Target, methylated-DNA--protein-cysteine methyltransferase from unclassified candidate division Zixibacteria: MKKIYYTAMDTELGKIYLAGSDKGLKKLALHSREWHKFVEKVGKENRAKLVLEEGQLKNILKKLKNYLAGEKVEFKEKLDWEGFTPFQKKVWAQMLKIPYGQTRNYKWLAEKIKIKSPRAVGQACGSNPLPIVVPCHRVIASDGSLGGFGGGLGLKAKLLNLEGK

Starting nanobody binder, numbered sequentially along the chain: QVQLVESGGGLVQAGGSLRLSCAASGATLSGFIVTWFRQAPGKEREFVAAVALRDGSTTYLPSVKGRFTISRDNAKNTVYLQMSSLKPEDTAVYYCGGTRLPSGATGTIKAYWGQGTQVTVSS

Predicted starting complex, target first:
Amino acid sequence: MKKIYYTAMDTELGKIYLAGSDKGLKKLALHSREWHKFVEKVGKENRAKLVLEEGQLKNILKKLKNYLAGEKVEFKEKLDWEGFTPFQKKVWAQMLKIPYGQTRNYKWLAEKIKIKSPRAVGQACGSNPLPIVVPCHRVIASDGSLGGFGGGLGLKAKLLNLEGK
Amino acid sequence: QVQLVESGGGLVQAGGSLRLSCAASGATLSGFIVTWFRQAPGKEREFVAAVALRDGSTTYLPSVKGRFTISRDNAKNTVYLQMSSLKPEDTAVYYCGGTRLPSGATGTIKAYWGQGTQVTVSS
């Protein structure tokens, strides 16, 4: 029986939901709809159980609060990407290298992982289970426009503005 | 030094209209994302609308979509928020934020804010 710990926190972005396992952070949902989809997915996995336990997630909640307050935060937590494709993990691992307050475009990301298709890379960015921690908001379109973002373009603009100094 | 100055706020009756302006000096807004936020007393700052000035793409808070329109005048280095069908719940201080995104493969984000303009919608 695999335990997945979860909690929620009220923030200036609204209520966010965070889940982790003994292997690391597993999900950060910026909307209740995304959270409910995650809960349904876990419920269909016969060998997993959601447990409300804030204590295991206290440190990451504090880091998220500080980040949203405008502090430069380095998220060094272990991540649990079990069940995702090698391609997705490769994209997300490369996104983790994008420094706070900087952007990269999808072409740069595709080149770094030796893929010819920025579109395929963009789809993987959009499937990111851990926004903010894995900084998909720091990836923009090659023409300098925002591009896509799973939490909505308004939220992406807000996060970029927060990191701009 | 880049400055953003909001104007056009005021008192208006419900159902009325206002146009807010965000005028920039110290840099042209090409390549910026210009975002309107609002904050009512005792509430968190809320995203309202954004325009990416490089391609003209826009996005809106769902509750204002269809009532508010963000637009630009490049010659005046100004972004507008046209607000129509105003409701008392739109009462807030409105802030213009500018985020300069690099056009290359890599770059540093720079962000700027105005001082805000008050919008009050009476019933």

All structures and binding changes described here were computed, and none was measured.

## Candidate 1: I109D

Variant I109D was predicted to be strongly affinity-lowering. In the binder's CDR3, Ile109 had formed a backbone hydrogen bond with target Gly101 and rested against target Gly101, Gln102, Thr103, Leu160 and Gly164, bridging a loop and a helix. With aspartate, the binder could not be placed reliably. Burying a charge in place of a hydrocarbon side chain was probably too costly. The starting design remained the current lead.

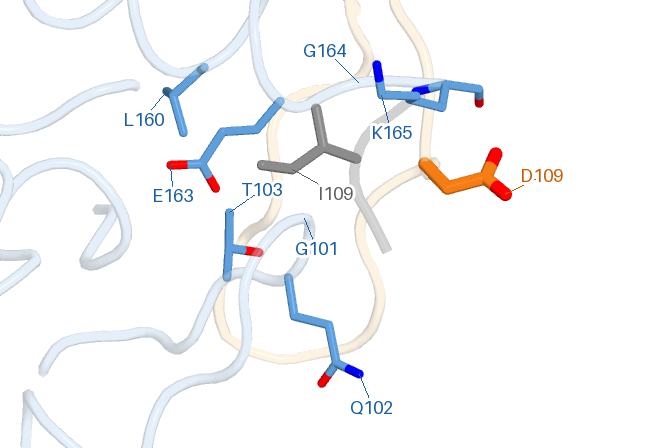
I109D overlaid on the earlier pose, with the old side chain gray, the new one orange and target residues, including Gly101, Thr103, Leu160 and Gly164, blue. Only one of the repeated predictions is pictured each time, with dashes for its possible hydrogen bonds; some don't hold up in repeat predictions, and the text doesn't count them.

## Candidate 2: L101A

For binding to the target, L101A was computed to be highly unfavorable. Binder Leu101, also in CDR3, had lain against a hydrophobic patch formed by target Ile140, Leu146 and Leu160. The alanine variant gave no dependable binding geometry, plausibly because a methyl group was too short to cover that patch. Leucine was retained.

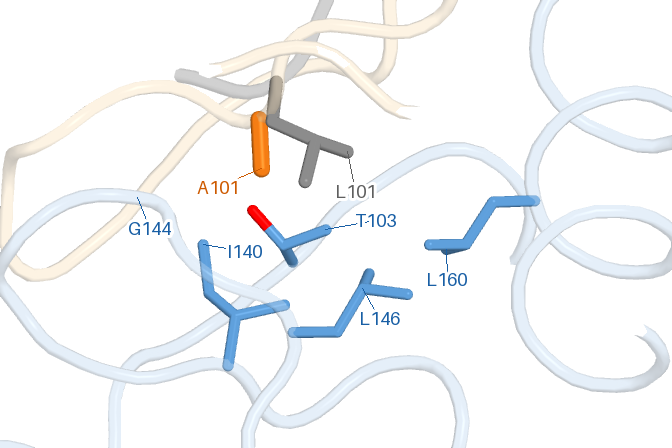
L101A beside target Ile140, Leu146 and Leu160.

## Candidate 3: A52N

A52N was favorable for predicted binding. In CDR2, binder Ala52 had made no consistent contact, whereas asparagine hydrogen-bonded to the backbone of target Gly144. An amide suits exposed loop backbone, and this added anchor may explain the gain. CDR3 also adjusted: binder Ala105 exchanged its backbone hydrogen bond to target Asn105 for one to target Thr103, and came against target Ile140 and Ser142. This candidate became the current lead.

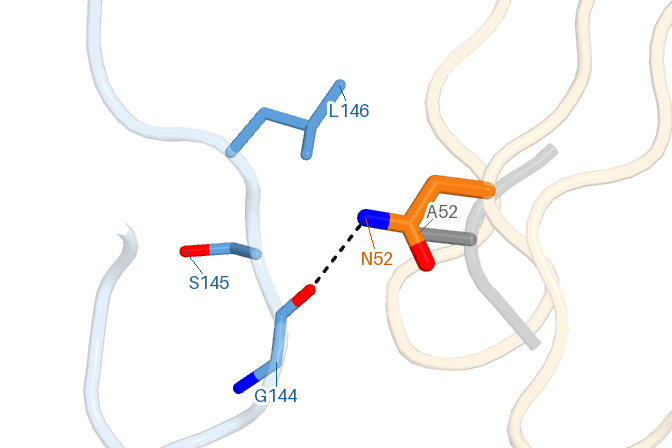
A52N beside target Gly144, Ser145 and Leu146.

## Candidate 4: T99E

For T99E, the prediction was much worse binding. In CDR3, binder Thr99 had sat against Leu160 and Asn161 on a target helix, hydrogen-bonding to the latter. With glutamate, no credible complex emerged. A long, charged side chain probably fitted poorly where compact threonine had offered both a methyl and a hydroxyl. The swap was discarded.

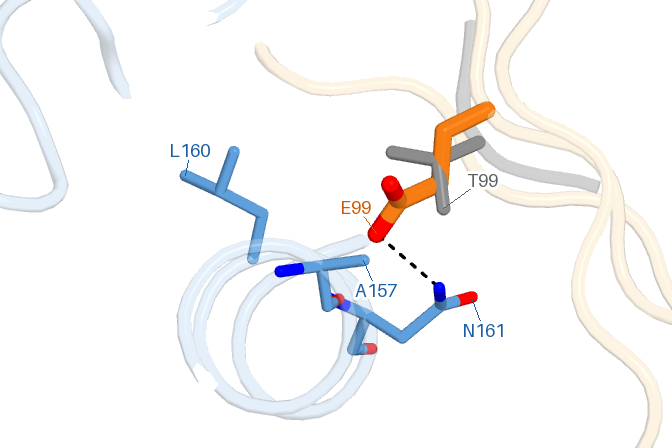
T99E beside target Ala157, Leu160 and Asn161.

## Candidate 5: L101Y

Judged against the current lead, L101Y conferred greatly diminished predicted binding. Binder Leu101 contacted target Ile140 in that lead, and tyrosine additionally reached target Thr103, Leu146 and Leu160. However, binder Asn52 lost its hydrogen bond to target Gly144, and binder Thr99 lost contact with target Leu160. The bulky ring may have gained its contacts by displacing its neighbors. Leucine stayed.

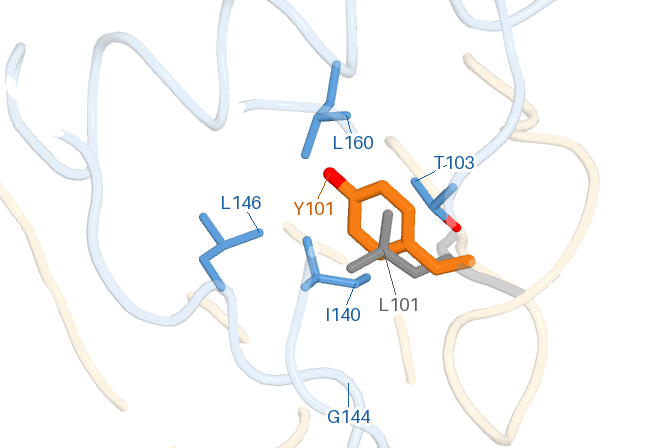
L101Y among target Thr103, Ile140, Gly144, Leu146 and Leu160.

## Candidate 6: T106A

Variant T106A was modelled as affinity-lowering. Both residues at this CDR3 position touched target Arg104, but the surroundings changed. Binder Asn52 lost its bond to target Gly144, and binder Ala105 left target Thr103 and Ile140 while regaining its backbone bond with target Asn105. Binder Leu101 picked up target Leu160. The branched threonine may have helped hold the loop's shape, and it was kept.

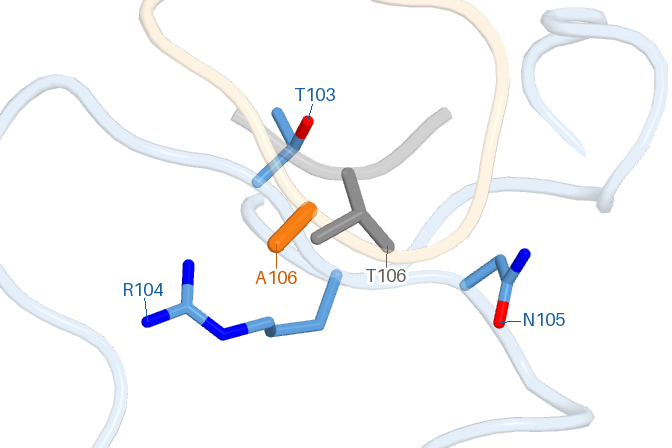
T106A beside target Thr103, Arg104 and Asn105.

## Candidate 7: D55V/A105G

Toward this target, D55V/A105G was predicted to be favorable. In CDR2, binder Asp55 had only grazed target Ser145, whereas valine settled against it. In CDR3, binder Gly105 gave up alanine's packing but kept the backbone hydrogen bonds to target Thr103 and Arg104 and added one to target Asn105. Binder Thr106 also bonded to the backbone of target Asn105.

Glycine may have let the backbones approach more closely while valine improved packing, but neither swap was tested alone. Both joined A52N in the current lead.

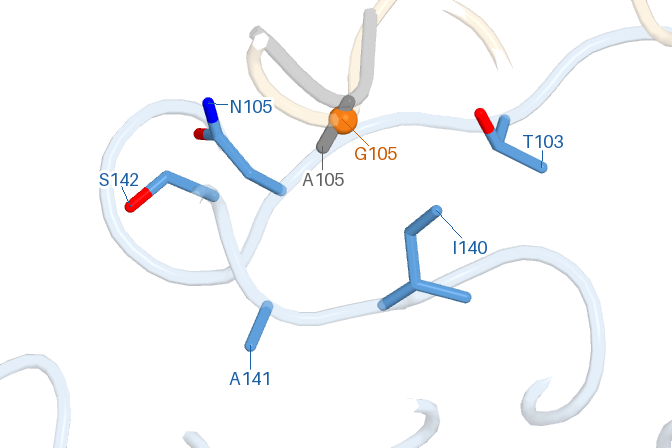
A105G beside target Thr103, Asn105, Ile140 and Ser142.

## Candidate 8: T106I

T106I was about neutral for computed binding. Isoleucine preserved the contact with target Arg104 but lacked threonine's hydrogen bond to the backbone of target Asn105. Instead it leaned against target Asn105 and Trp108. The added packing plausibly offset the lost bond, and isoleucine, unlike alanine, shares threonine's branching near the backbone. The current lead was unchanged.

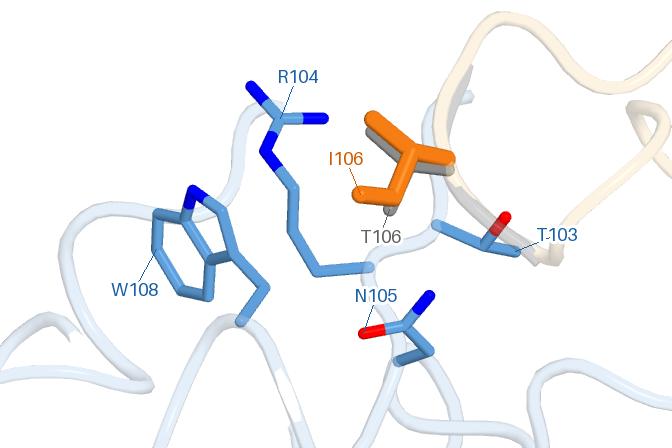
T106I beside target Arg104, Asn105 and Trp108.

## Candidate 9: G105Y/I109E

The computed call on G105Y/I109E was far worse binding. Binder Gly105 had hydrogen-bonded along the target loop from Thr103 to Asn105, and binder Ile109 had spanned that loop and the adjacent helix. The variant had no trustworthy placement on the target. Crowding by tyrosine or burial of glutamate could each have been responsible, the latter echoing I109D. Neither swap was kept.

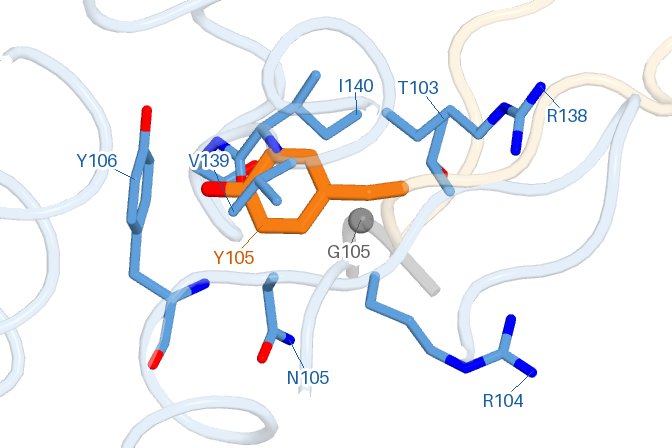
G105Y overlaid on the earlier pose, near target Thr103, Arg104, Asn105 and Ile140.

## Candidate 10: I33M/L101F

Relative to the current lead, I33M/L101F diminished predicted binding. In CDR1, methionine kept binder Ile33's contact with target Leu146 and extended to target Ala157. Phenylalanine kept binder Leu101's contacts with target Ile140 and Leu160 and added Leu146. Meanwhile, binder Thr99 lost its packing against target Leu160 and Asn161. The resemblance to L101Y suggested crowding by the ring, although methionine's share could not be separated. The pair was dropped.

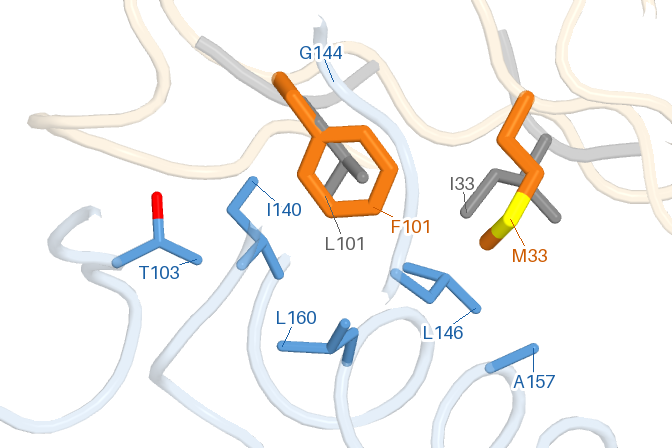
I33M/L101F around target Ile140, Leu146, Ala157 and Leu160.

## Candidate 11: I33A/Y112P

Variant I33A/Y112P was predicted to lower affinity sharply. Binder Ile33 had covered target Leu146, while binder Tyr112 in CDR3 had only brushed target Asn161. No well-defined complex was obtained after the swaps. Alanine may have removed useful hydrophobic contact, and proline may have distorted the base of CDR3, but the effects were not isolated. The current lead stood.

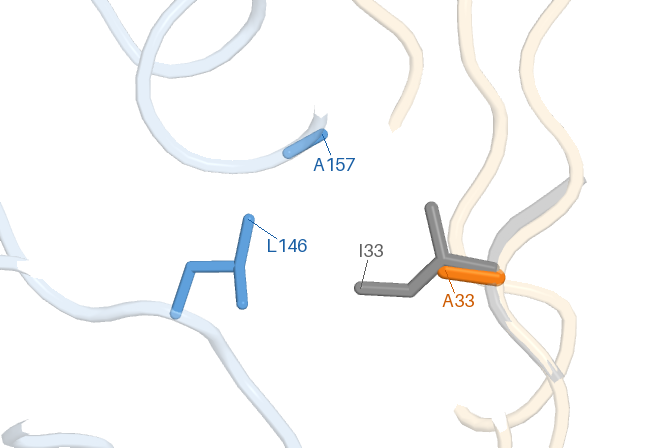
I33A overlaid on the earlier pose, beside target Leu146 and Ala157.

## Candidate 12: G105Q/I109S

For target binding, G105Q/I109S was modelled as very unfavorable. Binder Gly105 had paired with the backbone of target Arg104 and Asn105, and binder Ile109 had nestled between the target's Gly101–Thr103 segment and Leu160. The variant's position on the target was uncertain. Glutamine added bulk at a close backbone contact and serine removed hydrophobic surface, so either might have accounted for the loss. Both were discarded.

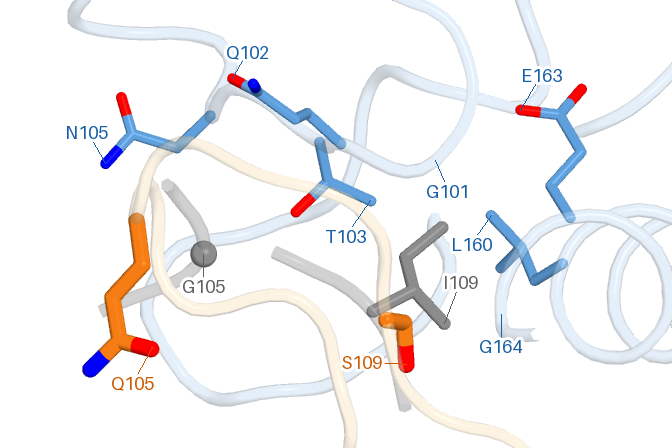
G105Q/I109S overlaid on the earlier pose, near target Gly101, Thr103, Asn105 and Leu160.

## Candidate 13: G104A

G104A was unfavorable for predicted binding. Binder Gly104 in CDR3 made a backbone hydrogen bond to target Asn105, and alanine preserved it, so the contacts did not explain the decline. One possibility was that the loop preferred backbone angles more accessible to glycine. Glycine was retained.

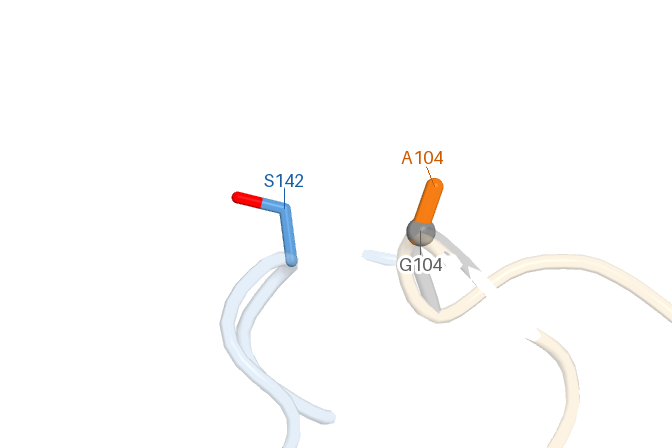
G104A beside target Ser142.

## Candidate 14: G105R

For G105R, the computed result was much worse binding. Arginine formed a salt bridge with target Glu111, lay against target Asn105 and Trp108, and kept the backbone bond with Asn105. Binder Arg54 also gained contact with target Gly144. However, glycine's bonds to target Thr103 and Arg104 disappeared, as did hydrogen bonds from binder Thr106 to target Asn105 and from binder Arg45 to target Lys158. The salt bridge apparently could not compensate for the disrupted backbone pairing, and the swap was rejected.

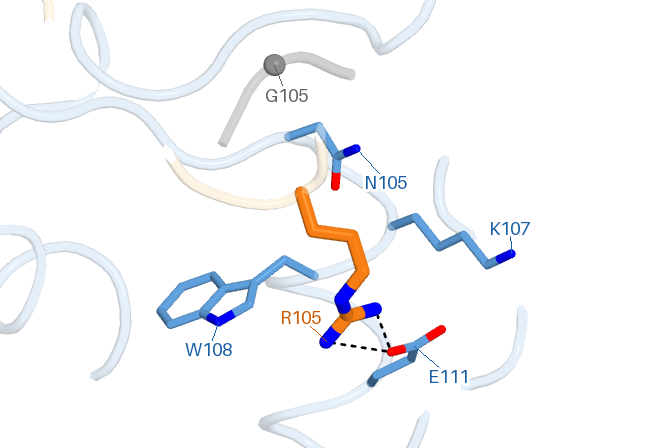
G105R, with the old binder overlaid on the new pose, near target Asn105, Trp108 and Glu111.

## Candidate 15: R54N

Judged against the current lead, R54N conferred improved predicted binding. In that lead, binder Arg54 in CDR2 made only glancing contact with target Asp143 and Gly144, despite having a charge opposite to the aspartate's. Asparagine fitted against target Gly144. A short amide probably sat more readily on this loop than a long, flexible side chain. R54N was carried into the current lead.

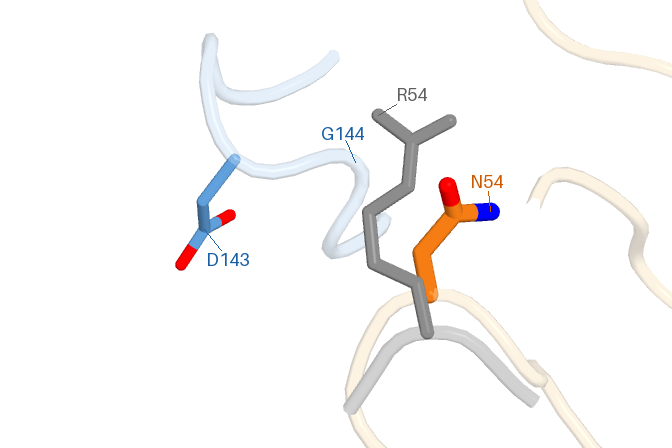
R54N beside target Asp143 and Gly144.

## Candidate 16: G98I/A111Q

Variant G98I/A111Q was computed to be strongly affinity-lowering. In CDR3, binder Gly98 had skimmed target Asn161, and isoleucine found no stable partner. Binder Ala111 had touched target Asn161 and Gly164 and paired with the latter's backbone. Glutamine lost that pairing, although it hydrogen-bonded to target Asn161 and contacted target Gly164 and Lys165.

Elsewhere, binder Ile33 shifted from target Leu146 to Ala157, binder Thr35 engaged target Asn161, and binder Phe37 left target Lys158. This suggested a poorer seating on the helix, attributable to neither swap alone. The pair was not kept.

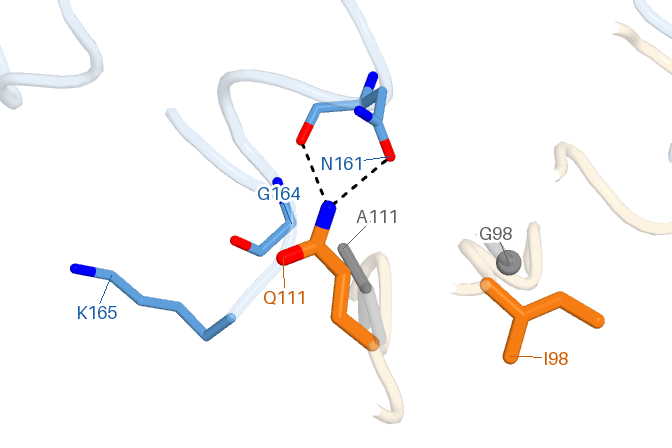
G98I/A111Q near target Asn161, Gly164 and Lys165.

## Candidate 17: N54H

Against this target, N54H was predicted to be unfavorable. Histidine contacted target Gly144 just as binder Asn54 had, leaving no clear explanation in the contacts. Together with the arginine result, this suggested a preference for the smaller amide, which stayed in the current lead.

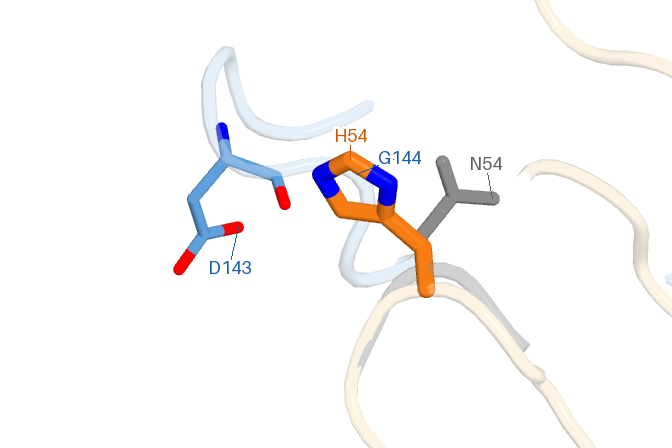
N54H beside target Asp143 and Gly144.

## Candidate 18: T99L/T106I

T99L/T106I was unfavorable for modelled binding. Binder Leu99 still met target Leu160 and Asn161 but lacked threonine's hydrogen bond to Asn161. Binder Ile106 again traded a bond to target Asn105 for packing against target Asn105 and Trp108. Binder Asn54 and Val55 lost contact with target Gly144 and Ser145, respectively. Because T106I alone had been about neutral, T99L was the likelier cause, although that comparison involved an earlier lead. Neither swap was adopted.

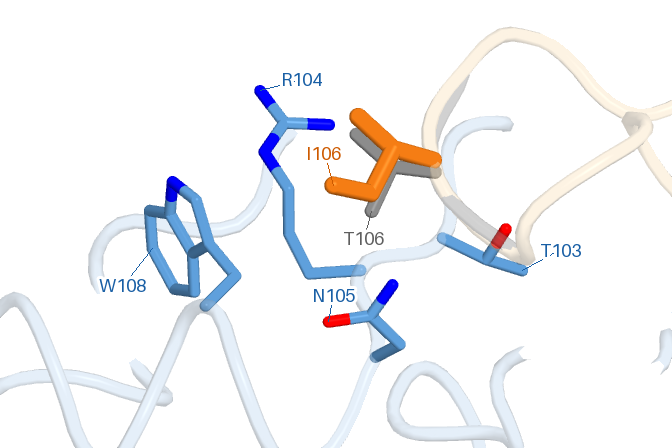
T106I near target Thr103, Arg104, Asn105 and Trp108.

## Resulting design

The best design was candidate 15, carrying A52N/R54N/D55V/A105G. It had a confidently modelled interface and was predicted to bind far better than the starting nanobody.

Its sequence: QVQLVESGGGLVQAGGSLRLSCAASGATLSGFIVTWFRQAPGKEREFVAAVNLNVGSTTYLPSVKGRFTISRDNAKNTVYLQMSSLKPEDTAVYYCGGTRLPSGGTGTIKAYWGQGTQVTVSS

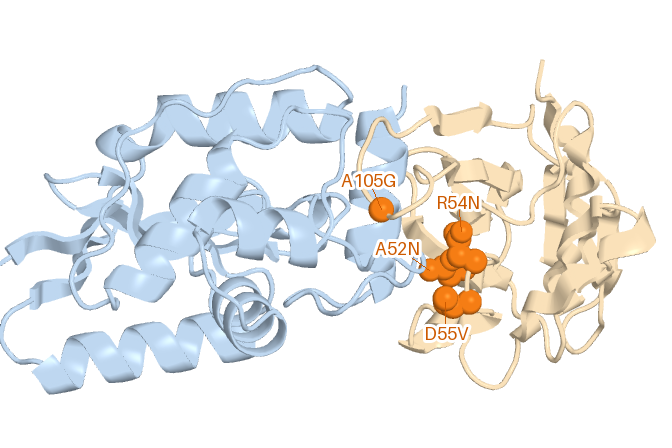
The whole final complex, with the target pale blue, the binder pale orange and the side chains that differ from the start as orange spheres.

## What the predictions favored

The predictions favored a CDR3 that ran along the target's Gly101–Asn105 loop, with backbone hydrogen bonds from binder Gly104, Gly105, Gly107 and Ile109. Glycine was preferred to alanine at binder position 104, position 105 suited a very small residue, and position 106 accepted branched threonine or isoleucine.

Aliphatic side chains suited the target's hydrophobic surface, with binder Ile109 against target Leu160, binder Leu101 against target Ile140, and binder Ile33 against target Leu146. Along the target helix, binder Thr99 supplied a compact hydrogen-bonding partner for target Asn161, supported by binder Ala111 and the framework aromatics Phe37, Phe47 and Trp113. At the target's Asp143–Ser145 loop, the favored CDR2 had asparagine at positions 52 and 54, plus valine at 55, whose separate contribution was unknown.

The predictions argued against acidic residues at binder positions 99 and 109, against shrinking Leu101 or making it aromatic, and against bulk at position 105. Added side-chain contacts, even a salt bridge, generally did not improve predicted binding when they came at the expense of backbone pairing or neighboring contacts.